# DUF6171 family protein from Paenibacillus: a nanobody, mutation by mutation

Target, DUF6171 family protein from Paenibacillus: MKISEAKIALLVEMASRSRPAVEDAEYERRVSICADCPGLQYGKTCRYCGCLVQVRAKLVESTCPFPYEPRWT

Starting nanobody, the first baseline, numbered like the target sequentially along the chain shown: EVQLLESGGGLVQPGGSLRLSCAASGRAVSEMFMAWFRQAPGKERELVSEILTPTTIEYADSVKGRFTISRDNSKNTLYLQMNSLKPEDTAVYYCNAEELKGTHLEEYWGQGTLVTVSS

Folding the sequences together gives this model.
């Protein structure tokens, strides 16, 4: 309960200001894969990196940290 | 290294007021998400108020209209003005700061300051 949706949106915006962001279609694709992932905690964080999935998914430079084989690239 | 030091807690009668302070060091309060949490005996820690942007502030429903969060950037200090205090406000109050590092949210806590509202 520590992170509201409004706060997540602000964090995504902050990250995309300073680093290249993917287009909306790719962002939605990545987020939908995370939504079905067994590593998703509290609807917000990935257990494999401790990251906010929406922030990580927004960045061009990111890859999925799923063990052995990324679920998206 | 970010450090947070709370002060201003104490014993107060119902209907009274207190102002809590959180002196920050190691990073400007204007560059972090600053918040107050509280934990009453036997309860989970709960968000009291958070500054999300200079113009967006959130309050727990139970404190709206009675508590005001603010910050003074020149003193690098976060405040919580608590008015119309009730026994239900009795708790340890914690200063909280968060900053985005990469894709991870780093979190810092103070030691807490006790507020007791009792007749």
């Amino acid at each position: 309960m520590k992170i509201s949706e409004a706060k997540i949106a602000l964090l995504v915006e902050m990250a995309s200001r300073s680093r290249p962001a993917v287009e909306d279609a790719e962002y939605e694709r990545r987020v939908s894969i995370c939504a079905d992932c067994p590593g998703l905690q509290y609807g917000k964080t990935c257990r494999y990196c401790g990251c906010l999935v929406q922030v990580r998914a927004k960045l061009v430079e990111s890859t999925c940290p799923f063990p052995y084989e990324p679920r998206w690239t | 290294e970010v450090q947070l030091l709370e002060s201003g807690g104490g014993l107060v009668q119902p209907g009274g007021s207190l102002r809590l302070s959180c002196a920050a060091s190691g990073r400007a309060v204007s560059e972090m998400f600053m918040a107050w949490f509280r934990q009453a005996p036997g309860k989970e820690r709960e968000l009291v108020s958070e500054i999300l942007t200079p113009t967006t502030i959130e309050y727990a429903d139970s404190v709206k209209g009675r508590f005001t969060i603010s910050r003074d950037n020149s003193k690098n200090t976060l405040y919580l003005q608590m008015n119309s205090l009730k026994p239900e406000d009795t708790a340890v109050y914690y200063c909280n700061a968060e900053e985005l590092k990469g894709t991870h949210l780093e979190e810092y806590w103070g030691q807490g300051t006790l507020v007791t509202v009792s007749s």

Structures and outcomes alike are computed, not measured: each change in binding reflects how a structure prediction model scores that variant's interface.

## F to Y at position 33

Q: F33, in the binder's CDR1, lies against the target's helical residues K7, L10, L11 and M14. The mutation keeps the aromatic ring and adds a hydroxyl. Does the candidate beat the baseline?

A: No, it is inferior by the score, and F33 stays. The model does not place Y33 with confidence, so the contacts cannot explain the drop.

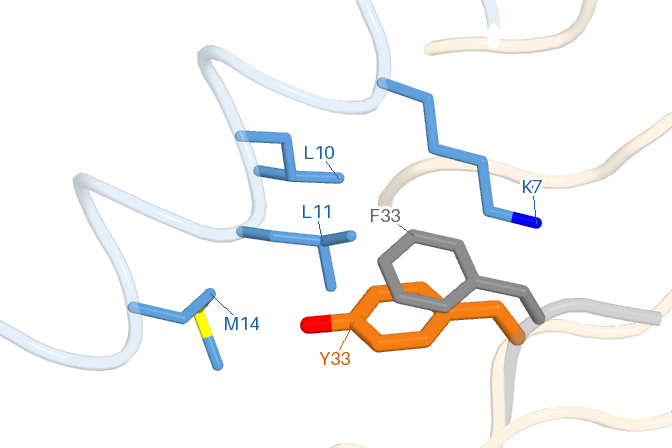
Close-up of F to Y at position 33, old side chain in gray, new one in orange, and target residues K7, L10, L11 and M14 in blue. Each close-up shows one of several predicted models, with close polar atoms joined by dashes; some don't hold up in repeat predictions, and the text doesn't count them.

## L to R at position 100

Q: L100 sits in CDR3, with its side chain against L11 and A15 of the target. The mutation swaps a greasy side chain for a long, positively charged one. What happens?

A: The candidate is far inferior by the score, and the baseline is unchanged. R100 has no reliably modelled position, so its new contacts are unknown. A likely reason is that a charged group is poorly suited to hydrophobic neighbors such as L11 and A15.

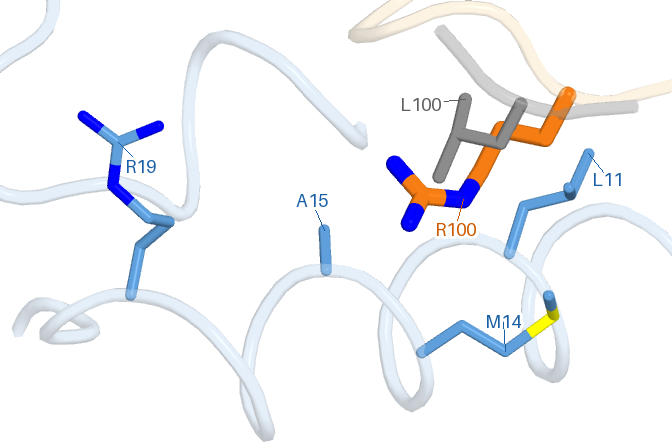
Close-up of L to R at position 100, with target residues L11, M14, A15 and R19.

## E to S at position 98

Q: E98, in CDR3, forms a salt bridge with the target's K7. The binder's E50, in CDR2, also pairs with K7. The mutation replaces an acidic side chain with a small, neutral, polar one. Is the salt bridge missed?

A: Apparently not: the candidate is superior by the score, and S98 joins the baseline. S98 makes a hydrogen bond to K7 instead. Elsewhere, the binder's L52 now reaches A6, E58 hydrogen-bonds to S4, and L105 touches K7. Perhaps one acidic partner is enough for K7, leaving room for a smaller polar group here.

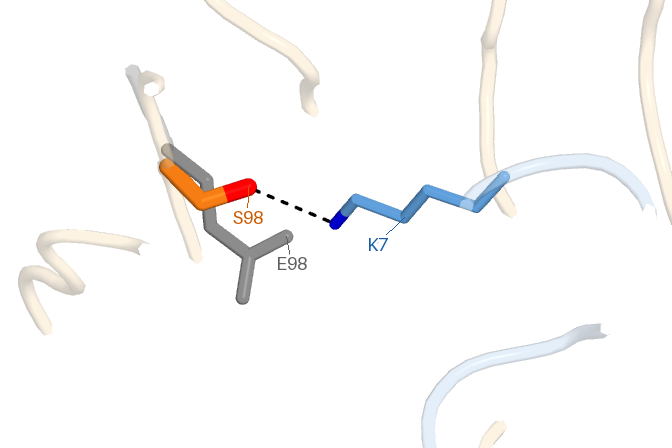
Close-up of E to S at position 98, with target residue K7.

## M to Y at position 32 and G to D at position 102

Q: This candidate carries two mutations. M32, in CDR1, has no lasting contact with the target. G102, in CDR3, has no side chain to offer, but its backbone hydrogen-bonds to the target's R19. How does the pair fare?

A: The pair is superior by the score, and both mutations are carried forward. D102 forms a salt bridge with R19, as opposite charges can, and the binder's H104 now rests against G50. Y32 still has no lasting contact. The salt bridge is a plausible source of the gain, but the two mutations are not tested apart, so neither can be given the credit.

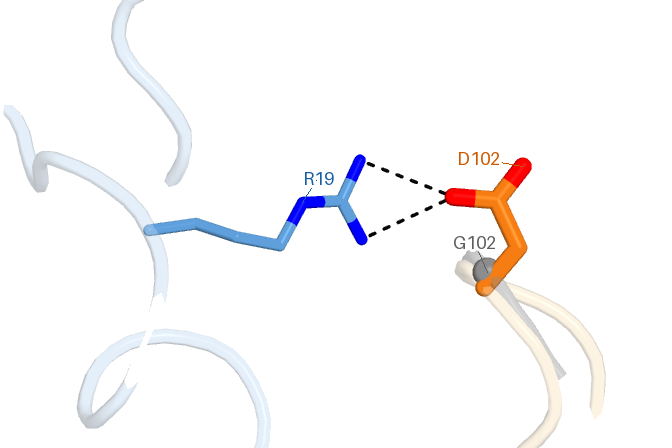
Close-up of G to D at position 102, with target residue R19.

## L to F at position 52

Q: The binder's L52, in CDR2, nestles against A6, K7 and L10 on a target helix. The mutation trades it for a larger, aromatic, equally greasy side chain. Does more surface help?

A: It does not. The candidate is inferior by the score, and L52 remains in the baseline. F52 keeps K7 and L10 but loses A6, and gains no new partner. The bulkier ring may simply fit less well beside this small residue.

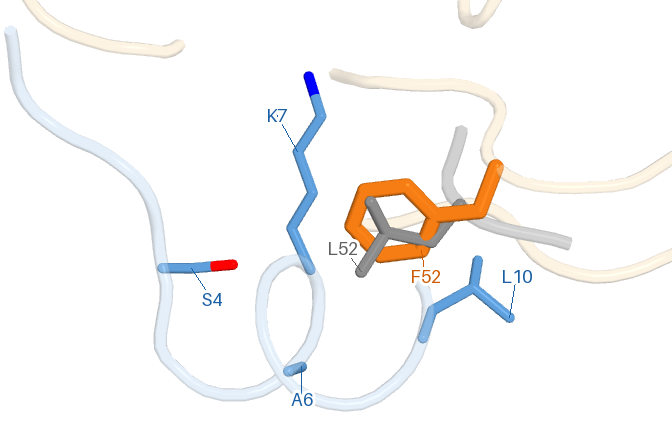
Close-up of L to F at position 52, with target residues S4, A6, K7 and L10.

## L to W at position 105

Q: L105, in CDR3, touches I3, K7 and L11 of the target. The mutation installs the largest natural side chain. Is the extra reach rewarded?

A: This candidate is far inferior by the score and is set aside. Yet W105 keeps all three contacts, adds the target's L52, and gains a backbone-to-backbone hydrogen bond with G50. The binder's L100 also meets the target's L52, while the binder's own L52 loses A6. Contact number therefore does not explain the result; the sheer size of tryptophan may be the problem.

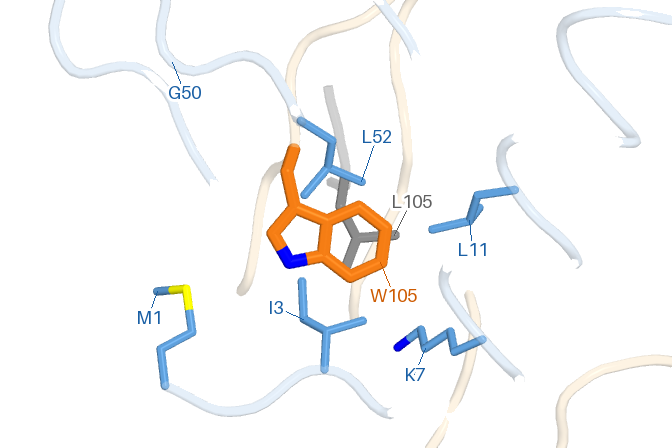
Close-up of L to W at position 105, with target residues M1, I3, K7, L11, G50 and L52.

## E to T at position 99

Q: E99, in CDR3, makes no lasting contact with the target. The mutation removes its negative charge and leaves a smaller, neutral side chain. Can a residue that touches nothing matter?

A: It seems so: the candidate is superior by the score, and T99 enters the baseline. T99 makes only marginal contact with L11 and M14. Its neighbor L100 now reaches M14, although L105 no longer touches K7. A small, uncharged side chain probably sits more easily near these hydrophobic target residues than glutamate does.

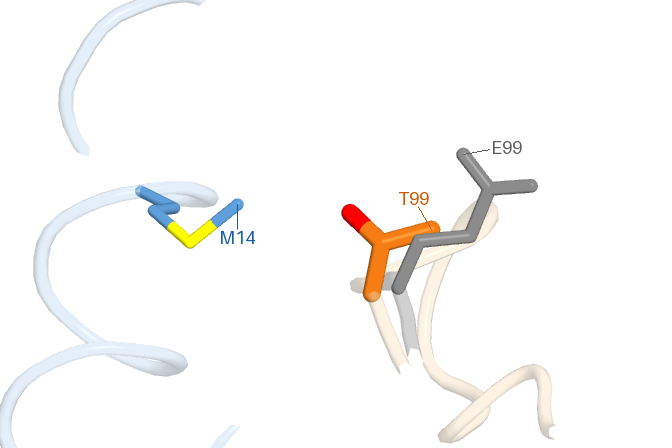
Close-up of E to T at position 99, with target residue M14.

## L to F at position 105

Q: In the current baseline, L105 rests against the target's I3 and L11. The mutation introduces an aromatic ring, smaller than tryptophan's. Is this a better fit?

A: The candidate is inferior by the score, so L105 stays. F105 holds I3 and L11 and adds K7 and the target's L52. Around it, however, the binder's L52 loses A6, E58 loses its hydrogen bond to S4, and L100 loses M14. The larger ring may gain its own contacts at the expense of its neighbors'.

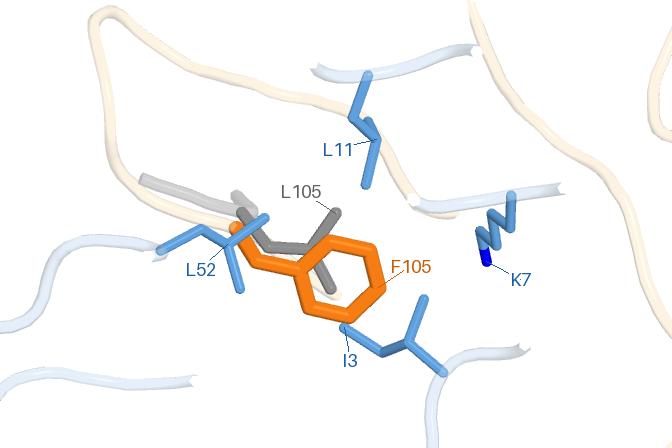
Close-up of L to F at position 105, with target residues I3, K7, L11 and L52.

## E to D at position 50

Q: E50, in CDR2, lies along the target's K7 and forms a salt bridge with it. The mutation keeps the negative charge but shortens the side chain. Is the shorter acid good enough?

A: The two are about level by the score, and the baseline keeps E50. D50 makes no lasting contact with the target, perhaps because it is too short to reach K7. Losing this salt bridge costs little in the prediction.

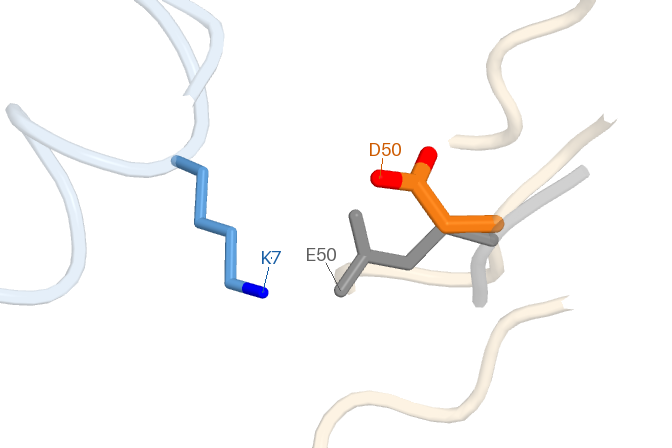
Close-up of E to D at position 50, with target residue K7.

## T to I at position 99

Q: T99 grazes L11 and M14, both hydrophobic. The mutation replaces it with a greasier, somewhat larger side chain. Does it settle in?

A: It fares worse: the candidate is inferior by the score, and T99 is retained. I99 has no lasting contact of its own. Nearby, the binder's L52 loses L10, and L100 loses M14 and V55. The added bulk may disturb these neighbors, so being greasy is not sufficient here.

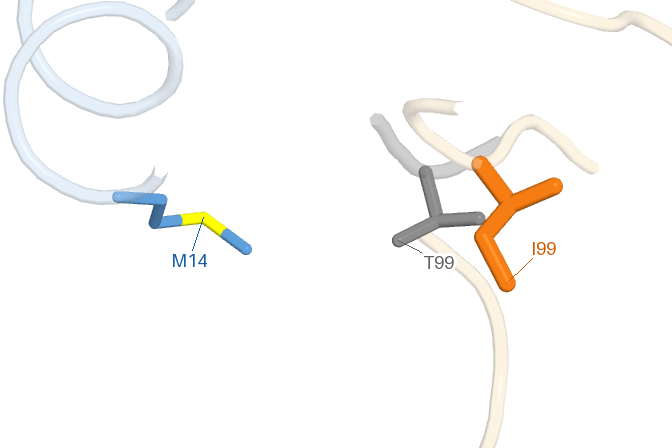
Close-up of T to I at position 99, with target residue M14.

## L to Y at position 52 and H to S at position 104

Q: Two mutations come together. The binder's L52 rests against A6, K7 and L10. H104, in CDR3, touches G50 and C51, and its side chain hydrogen-bonds to the backbone of C49. What does the exchange yield?

A: The result is about level with the baseline by the score, so neither mutation is adopted. Y52 hydrogen-bonds to S4 and keeps K7 and L10, but loses A6. S104 hydrogen-bonds to the backbone of G50 and loses the packing. F33 and T53 both lose L10. New polar contacts may offset the lost ones, though the pair hides what each mutation does alone.

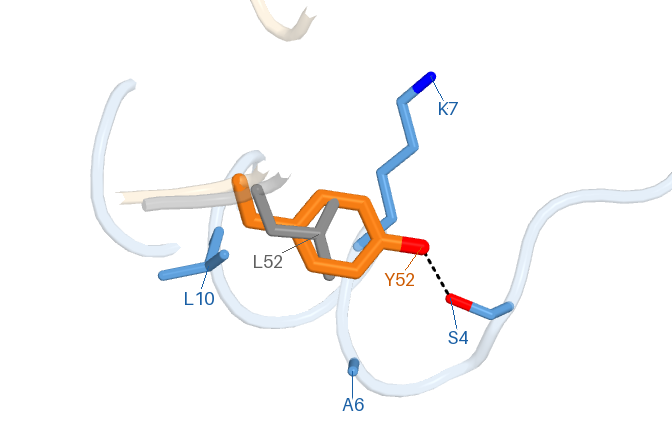
Close-up of L to Y at position 52, with target residues S4, A6, K7 and L10.

## F to Y at position 33, on the current baseline

Q: The first mutation returns, now alongside Y32, S98, T99 and D102. F33 still lies against K7, L10, L11 and M14. Does the new setting change the verdict?

A: Partly. The candidate is now about level by the score, rather than inferior, and F33 stays. Y33 is placed with the same four neighbors as F33. Its hydroxyl finds no recorded partner on the target, which may be why it brings no gain.

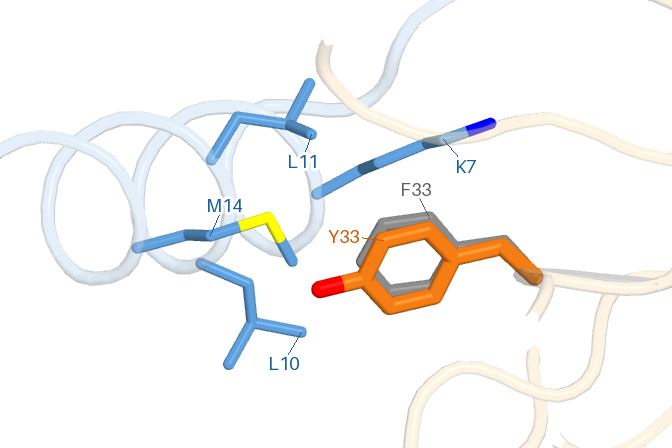
Close-up of F to Y at position 33 on the current baseline, with target residues K7, L10, L11 and M14.

## T to Q at position 99 and T to I at position 103

Q: This candidate changes two CDR3 threonines. T99 grazes L11 and M14. T103 lies against V55 and R56, and its backbone hydrogen-bonds with that of the target's L52. How do a longer polar side chain and a greasier one do together?

A: Far inferior by the score, and neither is kept. I103 preserves the contacts of T103 and adds C51, whereas Q99 has no lasting contact. The binder's L52 and T53 lose L10, and L100 loses M14. The trouble may lie more with Q99, but the pair cannot settle it.

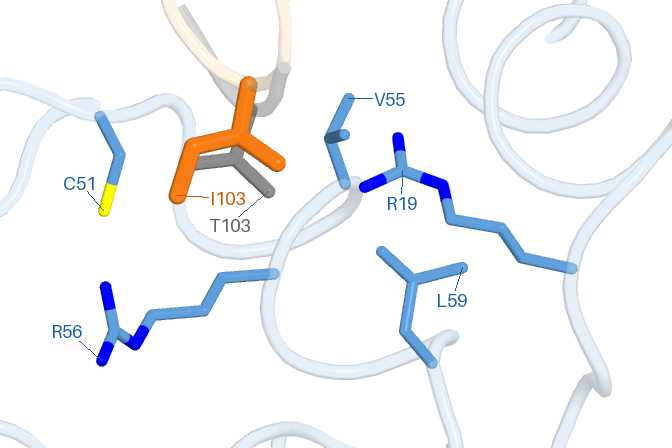
Close-up of T to I at position 103, with target residues R19, C51, V55, R56 and L59.

## E to L at position 58

Q: E58, in CDR2, hydrogen-bonds to the target's S4, a loop residue. The mutation removes both the charge and the ability to hydrogen-bond through the side chain. Is that costly?

A: Hardly: the candidate is about level by the score, and the baseline stands. L58 only brushes S4. The hydrogen bond appears to contribute little to the predicted binding.

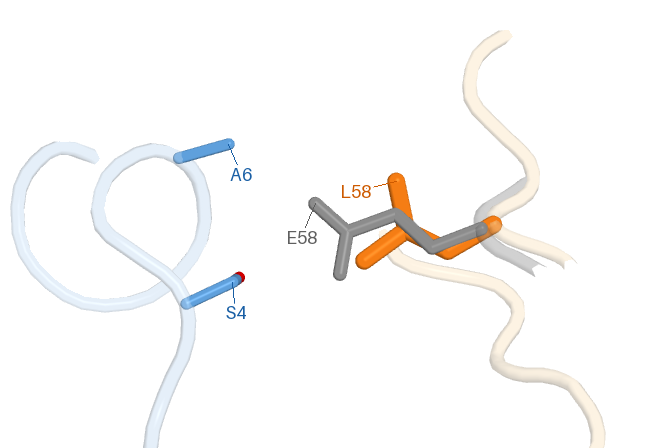
Close-up of E to L at position 58, with target residues S4 and A6.

## H to M at position 104

Q: H104 touches the target's G50 and C51, and its side chain hydrogen-bonds to the backbone of C49. The mutation offers a flexible, largely hydrophobic side chain instead. Which matters more, the packing or the hydrogen bond?

A: The candidate is about level by the score, and H104 is retained. M104 keeps G50 and C51 but gives up the hydrogen bond. Preserved packing may be enough to hold the prediction steady.

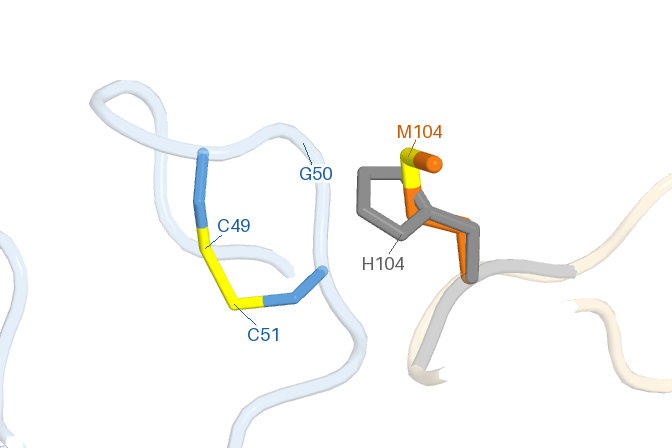
Close-up of H to M at position 104, with target residues C49, G50 and C51.

## V to I at position 29 and T to K at position 99

Q: V29, in CDR1, has no lasting contact with the target, while T99 grazes L11 and M14. One mutation slightly enlarges a greasy side chain; the other brings in a long, positive one. What is the effect?

A: The pair is inferior by the score, and the baseline is unchanged. Neither I29 nor K99 makes lasting contact. L105 gains K7, but the binder's L52 and T53 lose L10, and L100 loses M14. A long charged side chain near hydrophobic L11 and M14 is a plausible cause, though V29I is not tested separately.

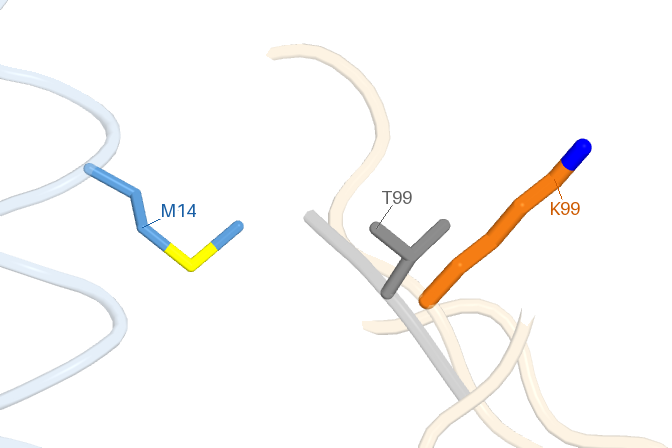
Close-up of T to K at position 99, with target residue M14.

## D to Y at position 102

Q: D102 forms a salt bridge with the target's R19, and its backbone hydrogen-bonds to the same residue. It also lies near E61, which carries the same charge. The mutation swaps the acid for a neutral aromatic side chain. Is the salt bridge essential?

A: Seemingly not, since the candidate is about level by the score; D102 stays. Y102 rests against R19 and L59 and hydrogen-bonds to E61. These contacts may make up for the lost charge pairing.

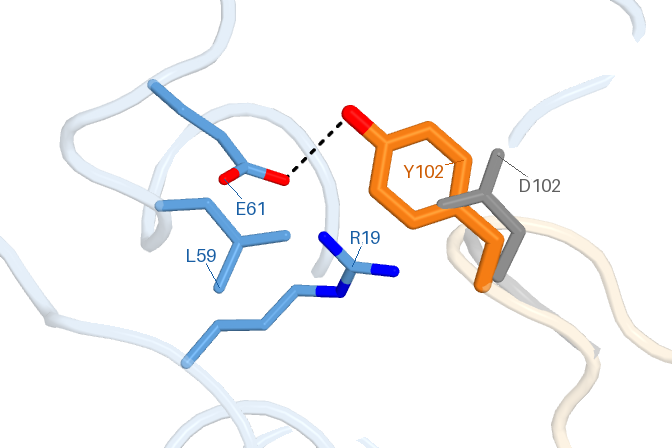
Close-up of D to Y at position 102, with target residues R19, L59 and E61.

## T to F at position 99

Q: T99 grazes L11 and M14. The mutation offers those hydrophobic residues a large aromatic ring. Does it find a place?

A: The candidate is inferior by the score, and T99 holds. F99 makes no lasting contact. H104 gains a side-chain hydrogen bond to the backbone of G50, and L105 gains K7, but H104 loses C51, the binder's L52 loses L10, and L100 loses M14. The ring is probably too bulky for this position.

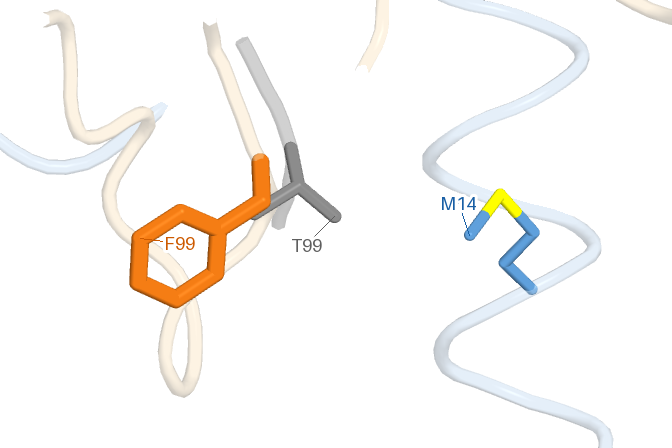
Close-up of T to F at position 99, with target residue M14.

## L to Y at position 100 and L to M at position 105

Q: Two CDR3 leucines change at once. L100 lies against L11, M14, A15 and V55, and L105 against I3 and L11. How does the candidate compare?

A: It is far inferior by the score, and both leucines stay. Neither new side chain is placed with confidence, so the contacts give no explanation, and the two effects cannot be separated.

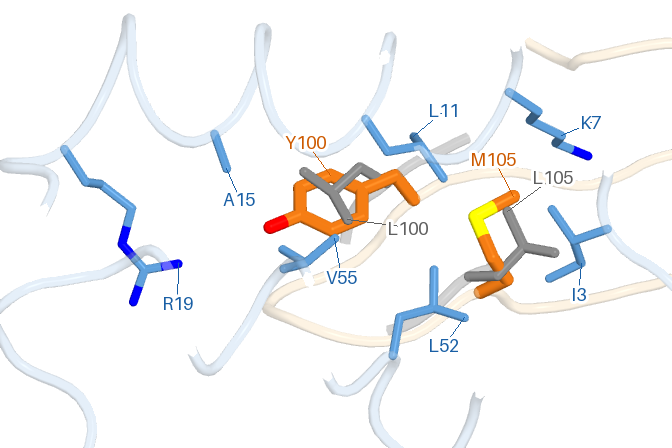
Close-up of L to Y at position 100 and L to M at position 105, with target residues I3, K7, L11, A15, R19, L52 and V55.

## The overall best

The best design carries Y32, S98, T99 and D102, and is far superior to the starting nanobody by the score. Whether it binds in reality is unknown.

Final design: EVQLLESGGGLVQPGGSLRLSCAASGRAVSEYFMAWFRQAPGKERELVSEILTPTTIEYADSVKGRFTISRDNSKNTLYLQMNSLKPEDTAVYYCNASTLKDTHLEEYWGQGTLVTVSS

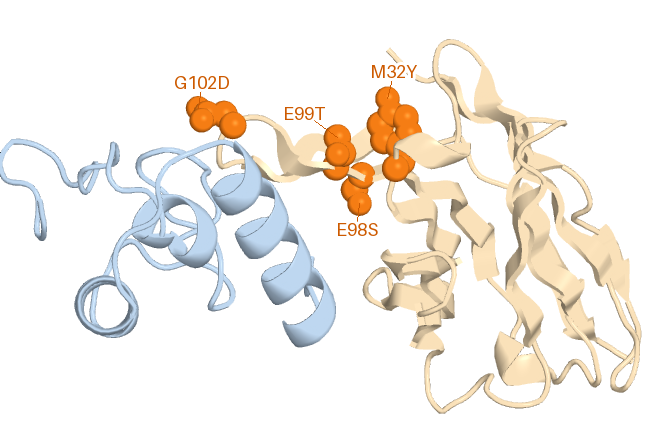
The whole final complex, with the target in pale blue, the binder in pale orange, and the side chains that differ from the start as orange spheres.

## What this target wants from a binder

The predictions favor a greasy core of F33, L52, L100 and L105 against the target's I3, A6, L10, L11, M14, A15 and V55. Leucine looks best at 100 and 105: arginine at 100 and tryptophan at 105 are far inferior, and phenylalanine at 105 is inferior. Leucine also beats phenylalanine at 52, while tyrosine there is level only in company with S104. At 33, phenylalanine is the safer choice, as tyrosine is inferior in one setting and level in another.

Around that core, they favor modest polar groups. Serine outscores glutamate at 98, beside K7. At 99, a small, uncharged threonine outscores glutamate, isoleucine and phenylalanine; glutamine and lysine also appear in losing pairs. At 102, aspartate facing R19 arrives in a winning pair, but tyrosine is level with it.

Positions 50, 58 and 104 look tolerant, accepting aspartate, leucine and methionine respectively with little change. T103 is best left alone for now, because its only replacement is tested alongside Q99. What the predictions advise against is bulk at 99 and 105, charge at 99 and 100, and the assumption that more contacts mean stronger predicted binding.